Designing a minibinder for a Cellulomonas transferase

The target is a transferase from Cellulomonas, or possibly one domain of it: MRACAVQIESVDGAVRRYRRHPNGGGLVEVTATVAESATVHESAYVESGSVLGDGTHVGPGCWIESGARIGTDVTVGQNAHLGSGSRIGDGARIGANARLGTSVVVAAGARVAIDARVADRGVVLDRRRARSSDFQTAA

The starting minibinder is: RERERERLMGTEEIKINVGNVIIPFEIEFYKNENDELTVIIIPKGSPEAIRKLSSSDIKKYEHAVMQFVASL

The predicted pose of the binder on its target:
Amino acid sequence: MRACAVQIESVDGAVRRYRRHPNGGGLVEVTATVAESATVHESAYVESGSVLGDGTHVGPGCWIESGARIGTDVTVGQNAHLGSGSRIGDGARIGANARLGTSVVVAAGARVAIDARVADRGVVLDRRRARSSDFQTAA
Amino acid sequence: RERERERLMGTEEIKINVGNVIIPFEIEFYKNENDELTVIIIPKGSPEAIRKLSSSDIKKYEHAVMQFVASL
Repeated sequence: MRACAVQIESVDGAVRRYRRHPNGGGLVEVTATVAESATVHESAYVESGSVLGDGTHVGPGCWIESGARIGTDVTVGQNAHLGSGSRIGDGARIGANARLGTSVVVAAGARVAIDARVADRGVVLDRRRARSSDFQTAA
Repeated sequence: RERERERLMGTEEIKINVGNVIIPFEIEFYKNENDELTVIIIPKGSPEAIRKLSSSDIKKYEHAVMQFVASL
């Protein structure tokens, strides 16, 4: 069956095909793996090869670029942009309008602020782990 | 890629900034006999400007197209 909701023909002749995800109706490129329990809002879309884990919720207008790896129980706020190859740990919270570059790492449980911009290969840690300078010497 | 029985549903124009140059793109929307939507992106800029499009530039305009399509 051609379960494709949309296909896009690029200027170079490449074709990308998307299906509507059952939970929320978001567009998911056919090579992406999105857990059935994950929710992808109908105005969001998920690109090639990305993985979204159980219980993850992707809000309106989000763009999940190719190869992103999003764990379980992640919340992605409206209009967030997750760059290619970014890795989002379990339970992380991505603020609305956040823009993450390529290959960004967000630690499990970490919070990315609303409107945050994280440069390519940036790392966002769980702030509860950064208590004092003593933490650095104890590591 | 197959287009024999596609019906033109409409067109839209999107302008994309590539460096300091604005490139207009025409977006044509088609449905085939299986009710699948096909979106064709036609650049309207000069051939030189189009030839200079990088992979990231292409992703940028495809993102704009996808946001429009997702909103339908």

Every structure here, and every effect on binding, is a computational prediction rather than a measurement.

How is predicted binding affected by changing the binder's Thr38 to Leu and Met66 to Tyr? It goes down. Thr38, on the binder's third strand, rests against the target's Glu9, while Met66, on its second helix, nestles among the target's Ile8, Tyr18, Leu27 and Tyr45. The variant has no reliable placement. A rigid ring may fit that hollow poorly, but either substitution could be responsible.

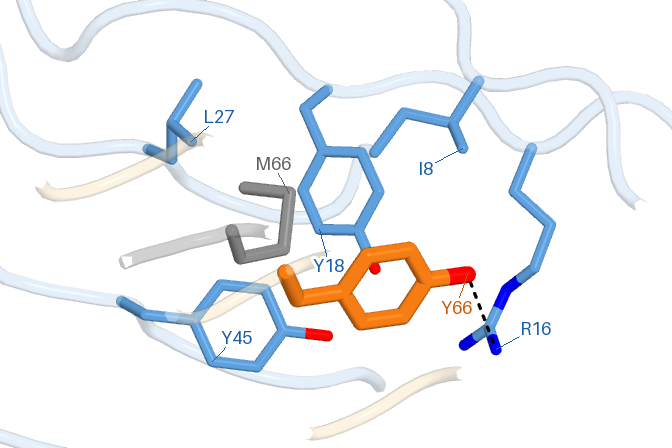
Met66 to Tyr near the target's Ile8, Tyr18, Leu27 and Tyr45, with the old side chain gray, the new one orange and target residues blue. Only one of the repeated predictions is pictured each time, with dashes for its possible hydrogen bonds; some don't hold up in repeat predictions, and the text doesn't count them.

Suppose we swap the binder's Arg1 to Tyr and Lys59 to Ala. Would that be an upgrade? No, a predicted downgrade. Arg1 has no lasting contact, but Lys59, on the second helix, forms a salt bridge with the target's Glu65 and a hydrogen bond to its Ser84. Alanine can do neither, which may explain why the complex becomes uncertain, though this round cannot separate the changes.

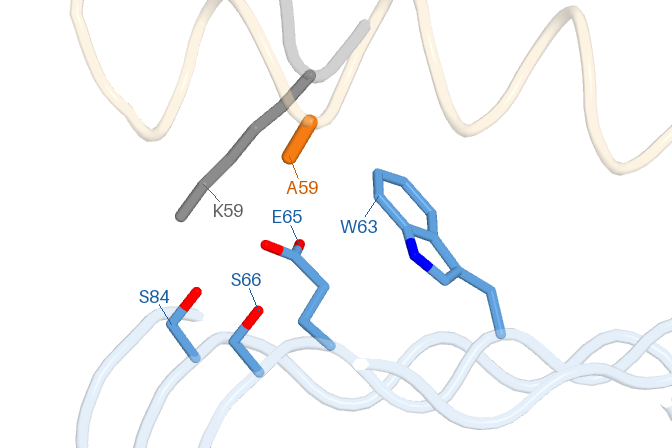
Lys59 to Ala near the target's Glu65 and Ser84.

What is the binder's Val69 to Ala likely to do to binding? Likely diminish it. Val69 reaches from the second helix to the target's Val6. With alanine no convincing pose emerges, suggesting that this small hydrophobic contact matters.

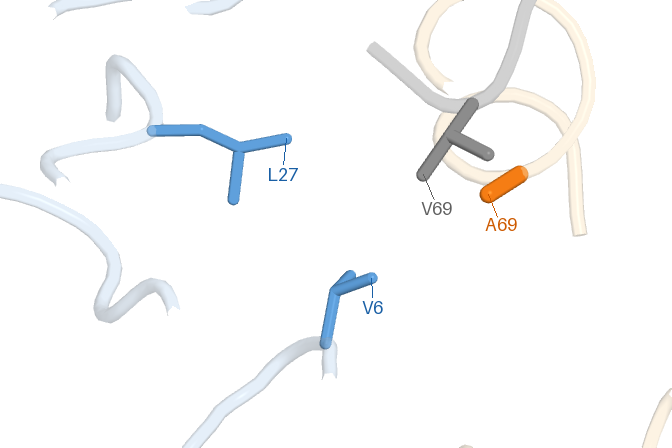
Val69 to Ala near the target's Val6 and Leu27.

Would Ala70 to Leu be worth keeping in the binder? Yes, predicted binding improves. Near the end of the second helix, alanine touches only the target's Ser43. Leucine also reaches the target's Leu27 and Tyr45, plausibly burying more greasy surface, and the binder's Phe25 picks up the target's Val11. This design becomes the incumbent, the one to build on and beat.

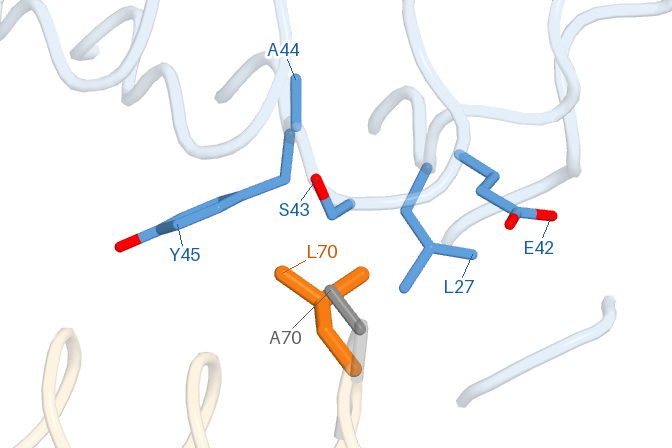
Ala70 to Leu beside the target's Leu27, Ser43 and Tyr45.

Up, down or flat: where does the binder's Leu70 to Ser send predicted binding? Down. Serine still touches the target's Ser43 and hydrogen-bonds to the backbone of its Glu42, but gives up Leu27 and Tyr45. An exposed hydrogen bond seems poor payment for lost bulk, even with the binder's Met66 now touching the target's Leu27.

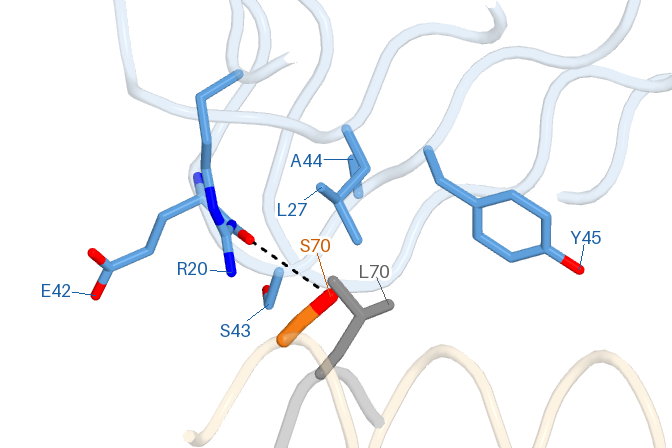
Leu70 to Ser among the target's Leu27, Glu42, Ser43 and Tyr45.

How does computed binding respond to the binder's Ile40 to Ala together with Ile41 to Leu? It goes down. On the third strand, Ile40 leans on the target's Glu9, while Ile41 pairs with that residue's backbone and touches the target's Val11. Both replacements merely graze the target. Isoleucine's branching favors strands, so losing it twice may loosen the pairing.

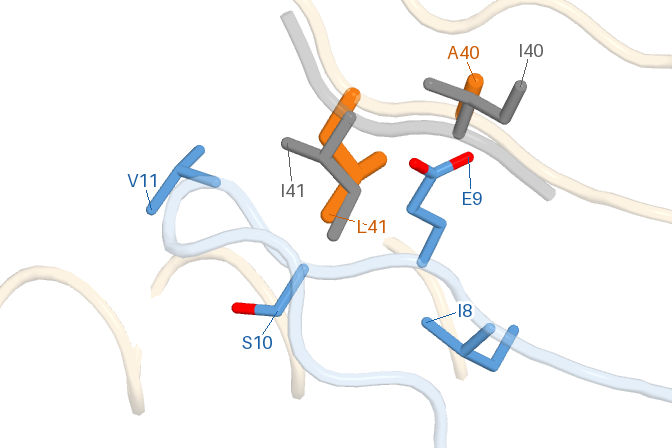
Ile40 to Ala and Ile41 to Leu along the target's Ile8 through Val11.

Suppose the binder's Met66 goes to Glu. Is that an upgrade? No, a large predicted downgrade. In the incumbent, Met66 lies against the rings of the target's Tyr18 and Tyr45, and with glutamate the binder finds no dependable position. Burying a carboxylate there, near the target's Glu47, is probably costly.

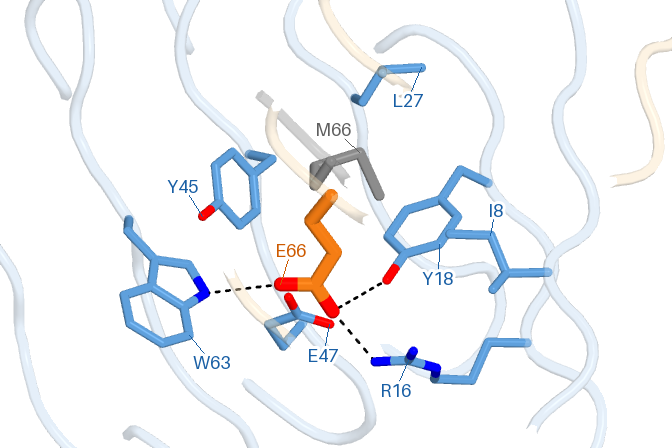
Met66 to Glu near the target's Tyr18, Tyr45 and Glu47.

What is the binder's Met66 to Leu likely to do? Likely diminish binding. Leucine keeps both target tyrosines and adds the target's Ile8, although the binder's Lys59 stops nestling against the target's Glu65. The local contacts don't explain the decline; perhaps methionine's flexible, unbranched chain simply fits better.

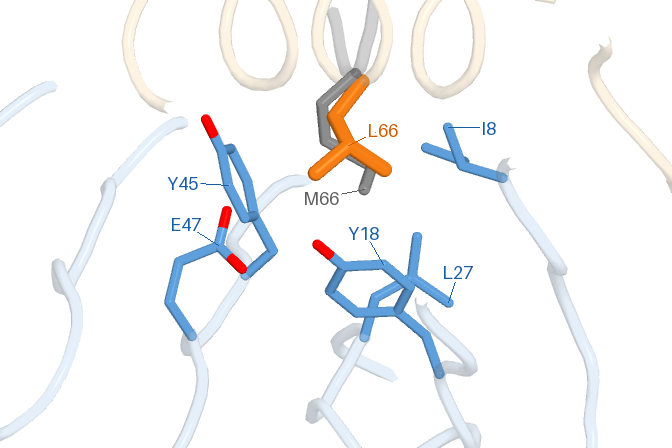
Met66 to Leu among the target's Ile8, Tyr18 and Tyr45.

If the binder adopted Ile40 to Asp and Glu62 to His, would they be worth keeping? Yes, modelled binding improves. Position 40 trades contact with the target's Glu9 for a salt bridge to its Arg2. On the second helix, Glu62 hydrogen-bonds to the target's Ser10 and pairs with its Arg16; histidine instead lies against Arg16 and hydrogen-bonds to it, Tyr18 and Glu47. Its ring can both donate and accept, which may suit these mixed partners.

The binder also slides, so its Val39 takes over the target's Ala5 and Val6 from its Leu37. Neither substitution can claim sole credit, and both join the incumbent in this new strand register.

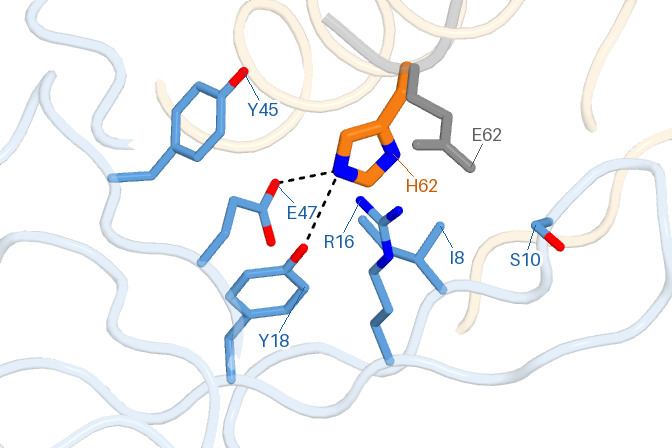
Glu62 to His near the target's Ser10, Arg16, Tyr18 and Glu47.

Is predicted binding up, down or flat with the binder's Val39 to Leu? Sharply down. Val39 pairs with the backbone of the target's Ala5 and Gln7 and touches its Val6. Leucine pairs with Gln7 and Glu9 and touches Ile8 instead, so the strand has slipped back to the earlier register. The newer one may need valine's compact shape.

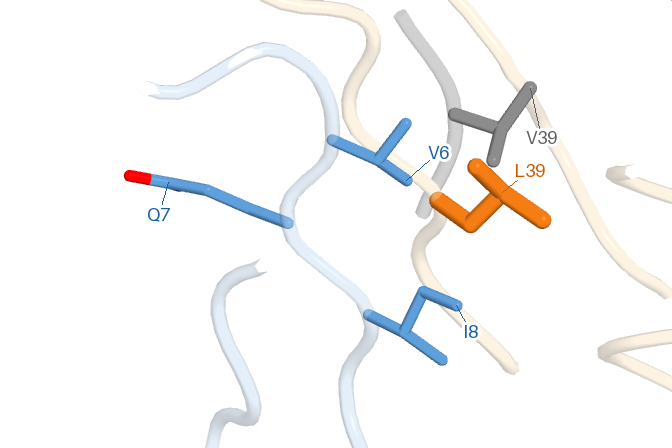
Val39 to Leu by the target's Val6, Gln7 and Ile8, with the old binder laid onto the new pose.

How is predicted binding affected by the binder's His62 to Arg plus Leu70 to Ala? It falls steeply. Arginine forms a salt bridge with the target's Glu47, but loses histidine's hydrogen bond to Tyr18 and brings positive charge close to the target's Arg16. Alanine keeps only the target's Ser43, dropping Leu27, Ala44 and Tyr45. The strand slips back too, and either change could be to blame.

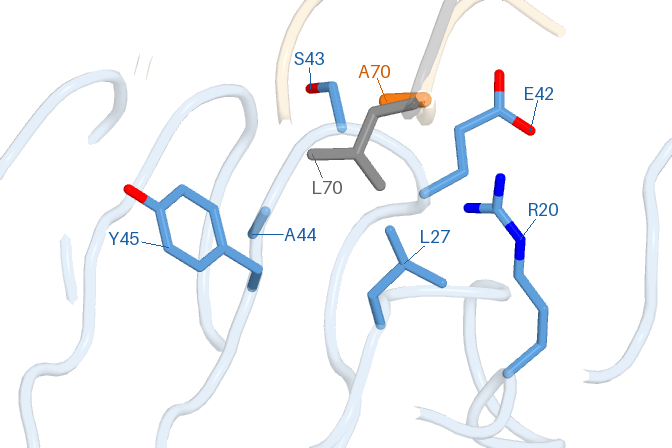
Leu70 to Ala beside the target's Leu27, Ser43, Ala44 and Tyr45.

Suppose we swap the binder's Leu70 to Tyr. Would that be an upgrade? No, more of a wash in the prediction. Tyrosine retains only the target's Ser43, while the binder's Glu36 and Leu37 gain contacts with the target's Cys4. Those gains may compensate, or bulk at position 70 may matter more than its exact partners. Leucine stays.

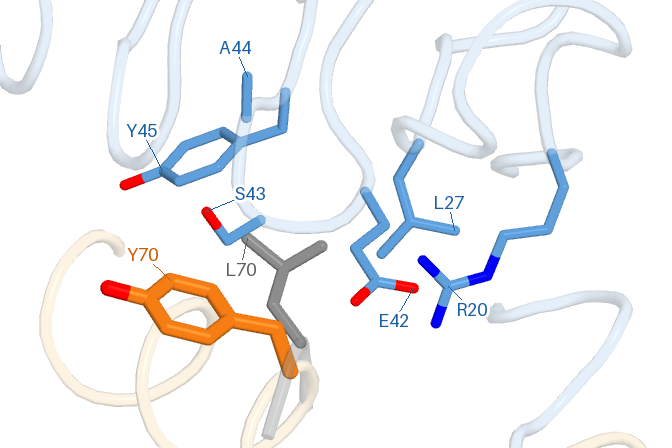
Leu70 to Tyr near the target's Leu27, Ser43 and Tyr45.

What is the binder's Glu4 to Ala likely to do to binding? Likely nothing. This loop position has no regular partner on the target in either form. The binder's Arg3 drifts near the like-charged Arg2 of the target at no evident cost, and the incumbent stands.

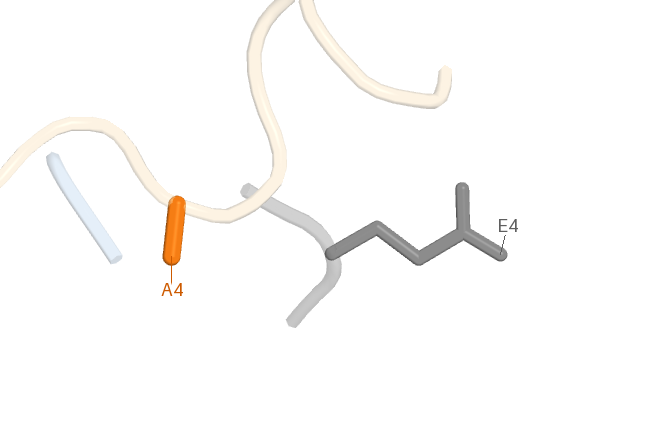
Glu4 to Ala, with the old binder laid onto the new pose and no target residue close enough to draw.

Would Glu33 to Asn be worth keeping in the binder? No, predicted binding declines sharply. Neither side chain holds onto the target, yet the strand returns to its earlier register, with the binder's Leu37 back on the target's Ala5 and Val6. Direct contacts offer no explanation, though this loop leads into the third strand and might help position it.

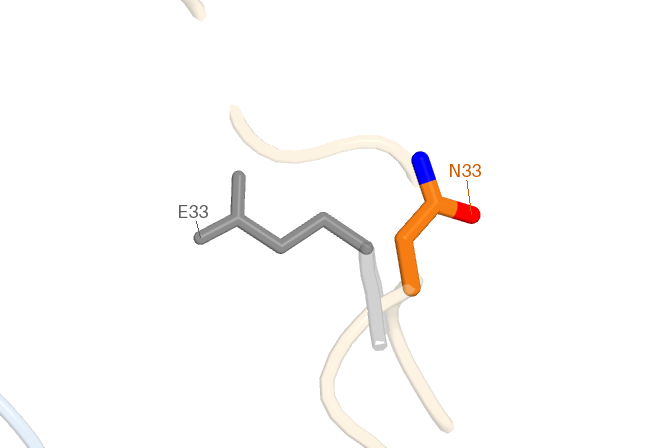
Glu33 to Asn, with the old binder laid onto the new pose and no target residue within drawing range.

Up, down or flat for predicted binding with the binder's Ile58 to Phe? Far down. Both side chains reach from the second helix to the target's Val11, but the pose moves and the binder's Val39 loses the target's Val6. The larger ring may push the binder out of alignment.

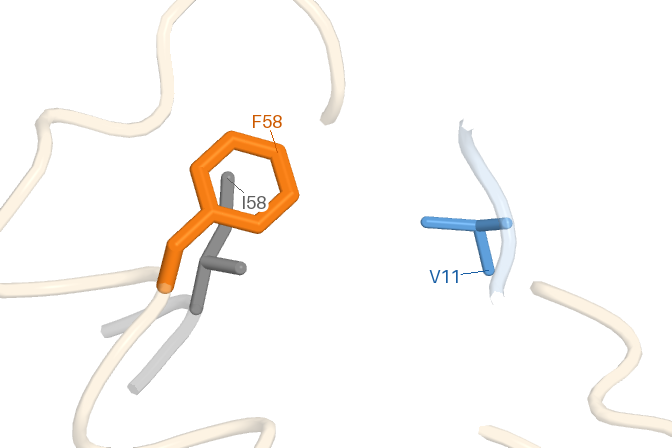
Ile58 to Phe beside the target's Val11.

How does computed binding respond to the binder's Asp40 to Thr? It goes up. The salt bridge to the target's Arg2 gives way to contact with its Gln7, and the binder's Glu36 and Leu37 settle against the target's Ala3 and Cys4. Threonine favors strands far more than aspartate does, so a steadier backbone may outweigh an exposed charge pair. This design is the new incumbent.

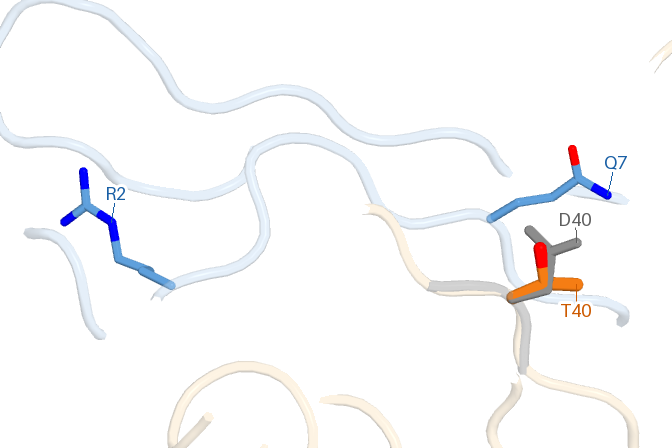
Asp40 to Thr near the target's Arg2 and Gln7.

Suppose the binder's Tyr61 becomes His. Is that an upgrade? No, a large predicted downgrade. Tyr61, on the second helix, covers the target's Val11, whereas the smaller, more polar histidine keeps no consistent contact. The strand slips back and lets go of the target's Cys4, hinting that covering Val11 helps hold the whole pose.

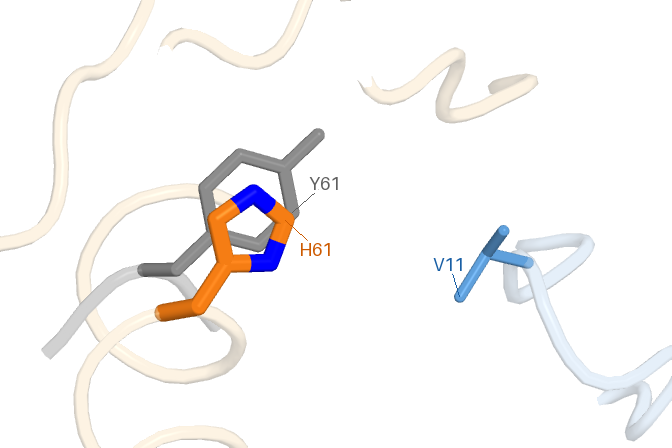
Tyr61 to His beside the target's Val11.

What is the binder's Leu37 to Tyr likely to do to binding? Likely diminish it greatly. Leu37 touches the target's Met1 and Ala3 and pairs with the backbone of Cys4. Tyrosine touches Ala3 and Val6 and pairs with Ala5 and Gln7, marking the earlier register again. Its ring may be harder to accommodate by the target's N-terminus.

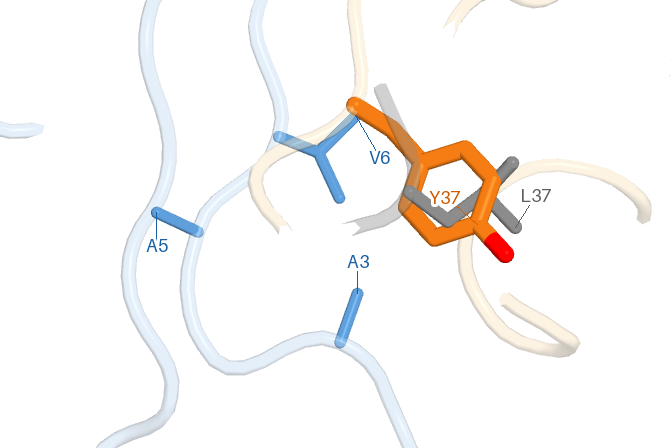
Leu37 to Tyr near the target's Ala3, Ala5 and Val6.

The best design overall carries Ile40 to Thr, Glu62 to His and Ala70 to Leu. It has a confidently modelled interface and is predicted to bind far better than the starting design: RERERERLMGTEEIKINVGNVIIPFEIEFYKNENDELTVTIIPKGSPEAIRKLSSSDIKKYHHAVMQFVLSL

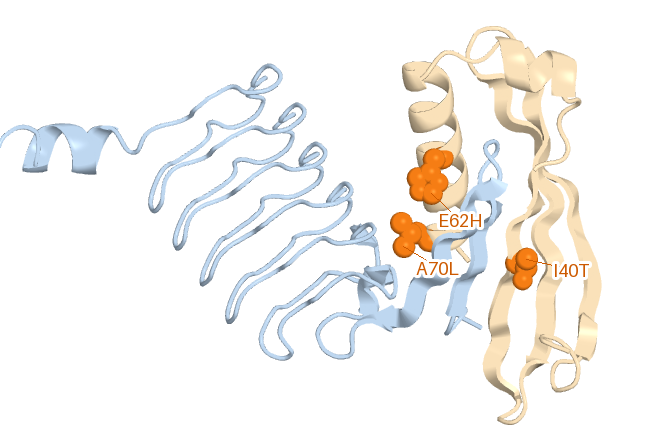
The final complex, with the target pale blue, the binder pale orange and side chains that differ from the start as orange spheres.

For this target, the predictions favor a binder strand paired with the target's Cys4 through Glu9, with the binder's Val39 opposite the target's Ala5 and Gln7. That strand does best with leucine at 37 and the branched, strand-friendly Val39, Thr40 and Ile41. Slipping out of this register repeatedly accompanies large predicted losses, even after a change to a loop residue such as the binder's Glu33.

On the binder's helix, they favor Ile58 and Tyr61 over the target's Val11, flexible Met66 against the target's Tyr18 and Tyr45, Val69 on the target's Val6, and a bulky residue at 70, either leucine or tyrosine. The binder's His62 appears to suit the target's Arg16, Tyr18 and Glu47, and its Lys59 the target's Glu65, though neither is changed in isolation. The predictions argue against charge at binder position 66, small side chains at 69 and 70, histidine at 61, and extra bulk at 37, 39 or 58.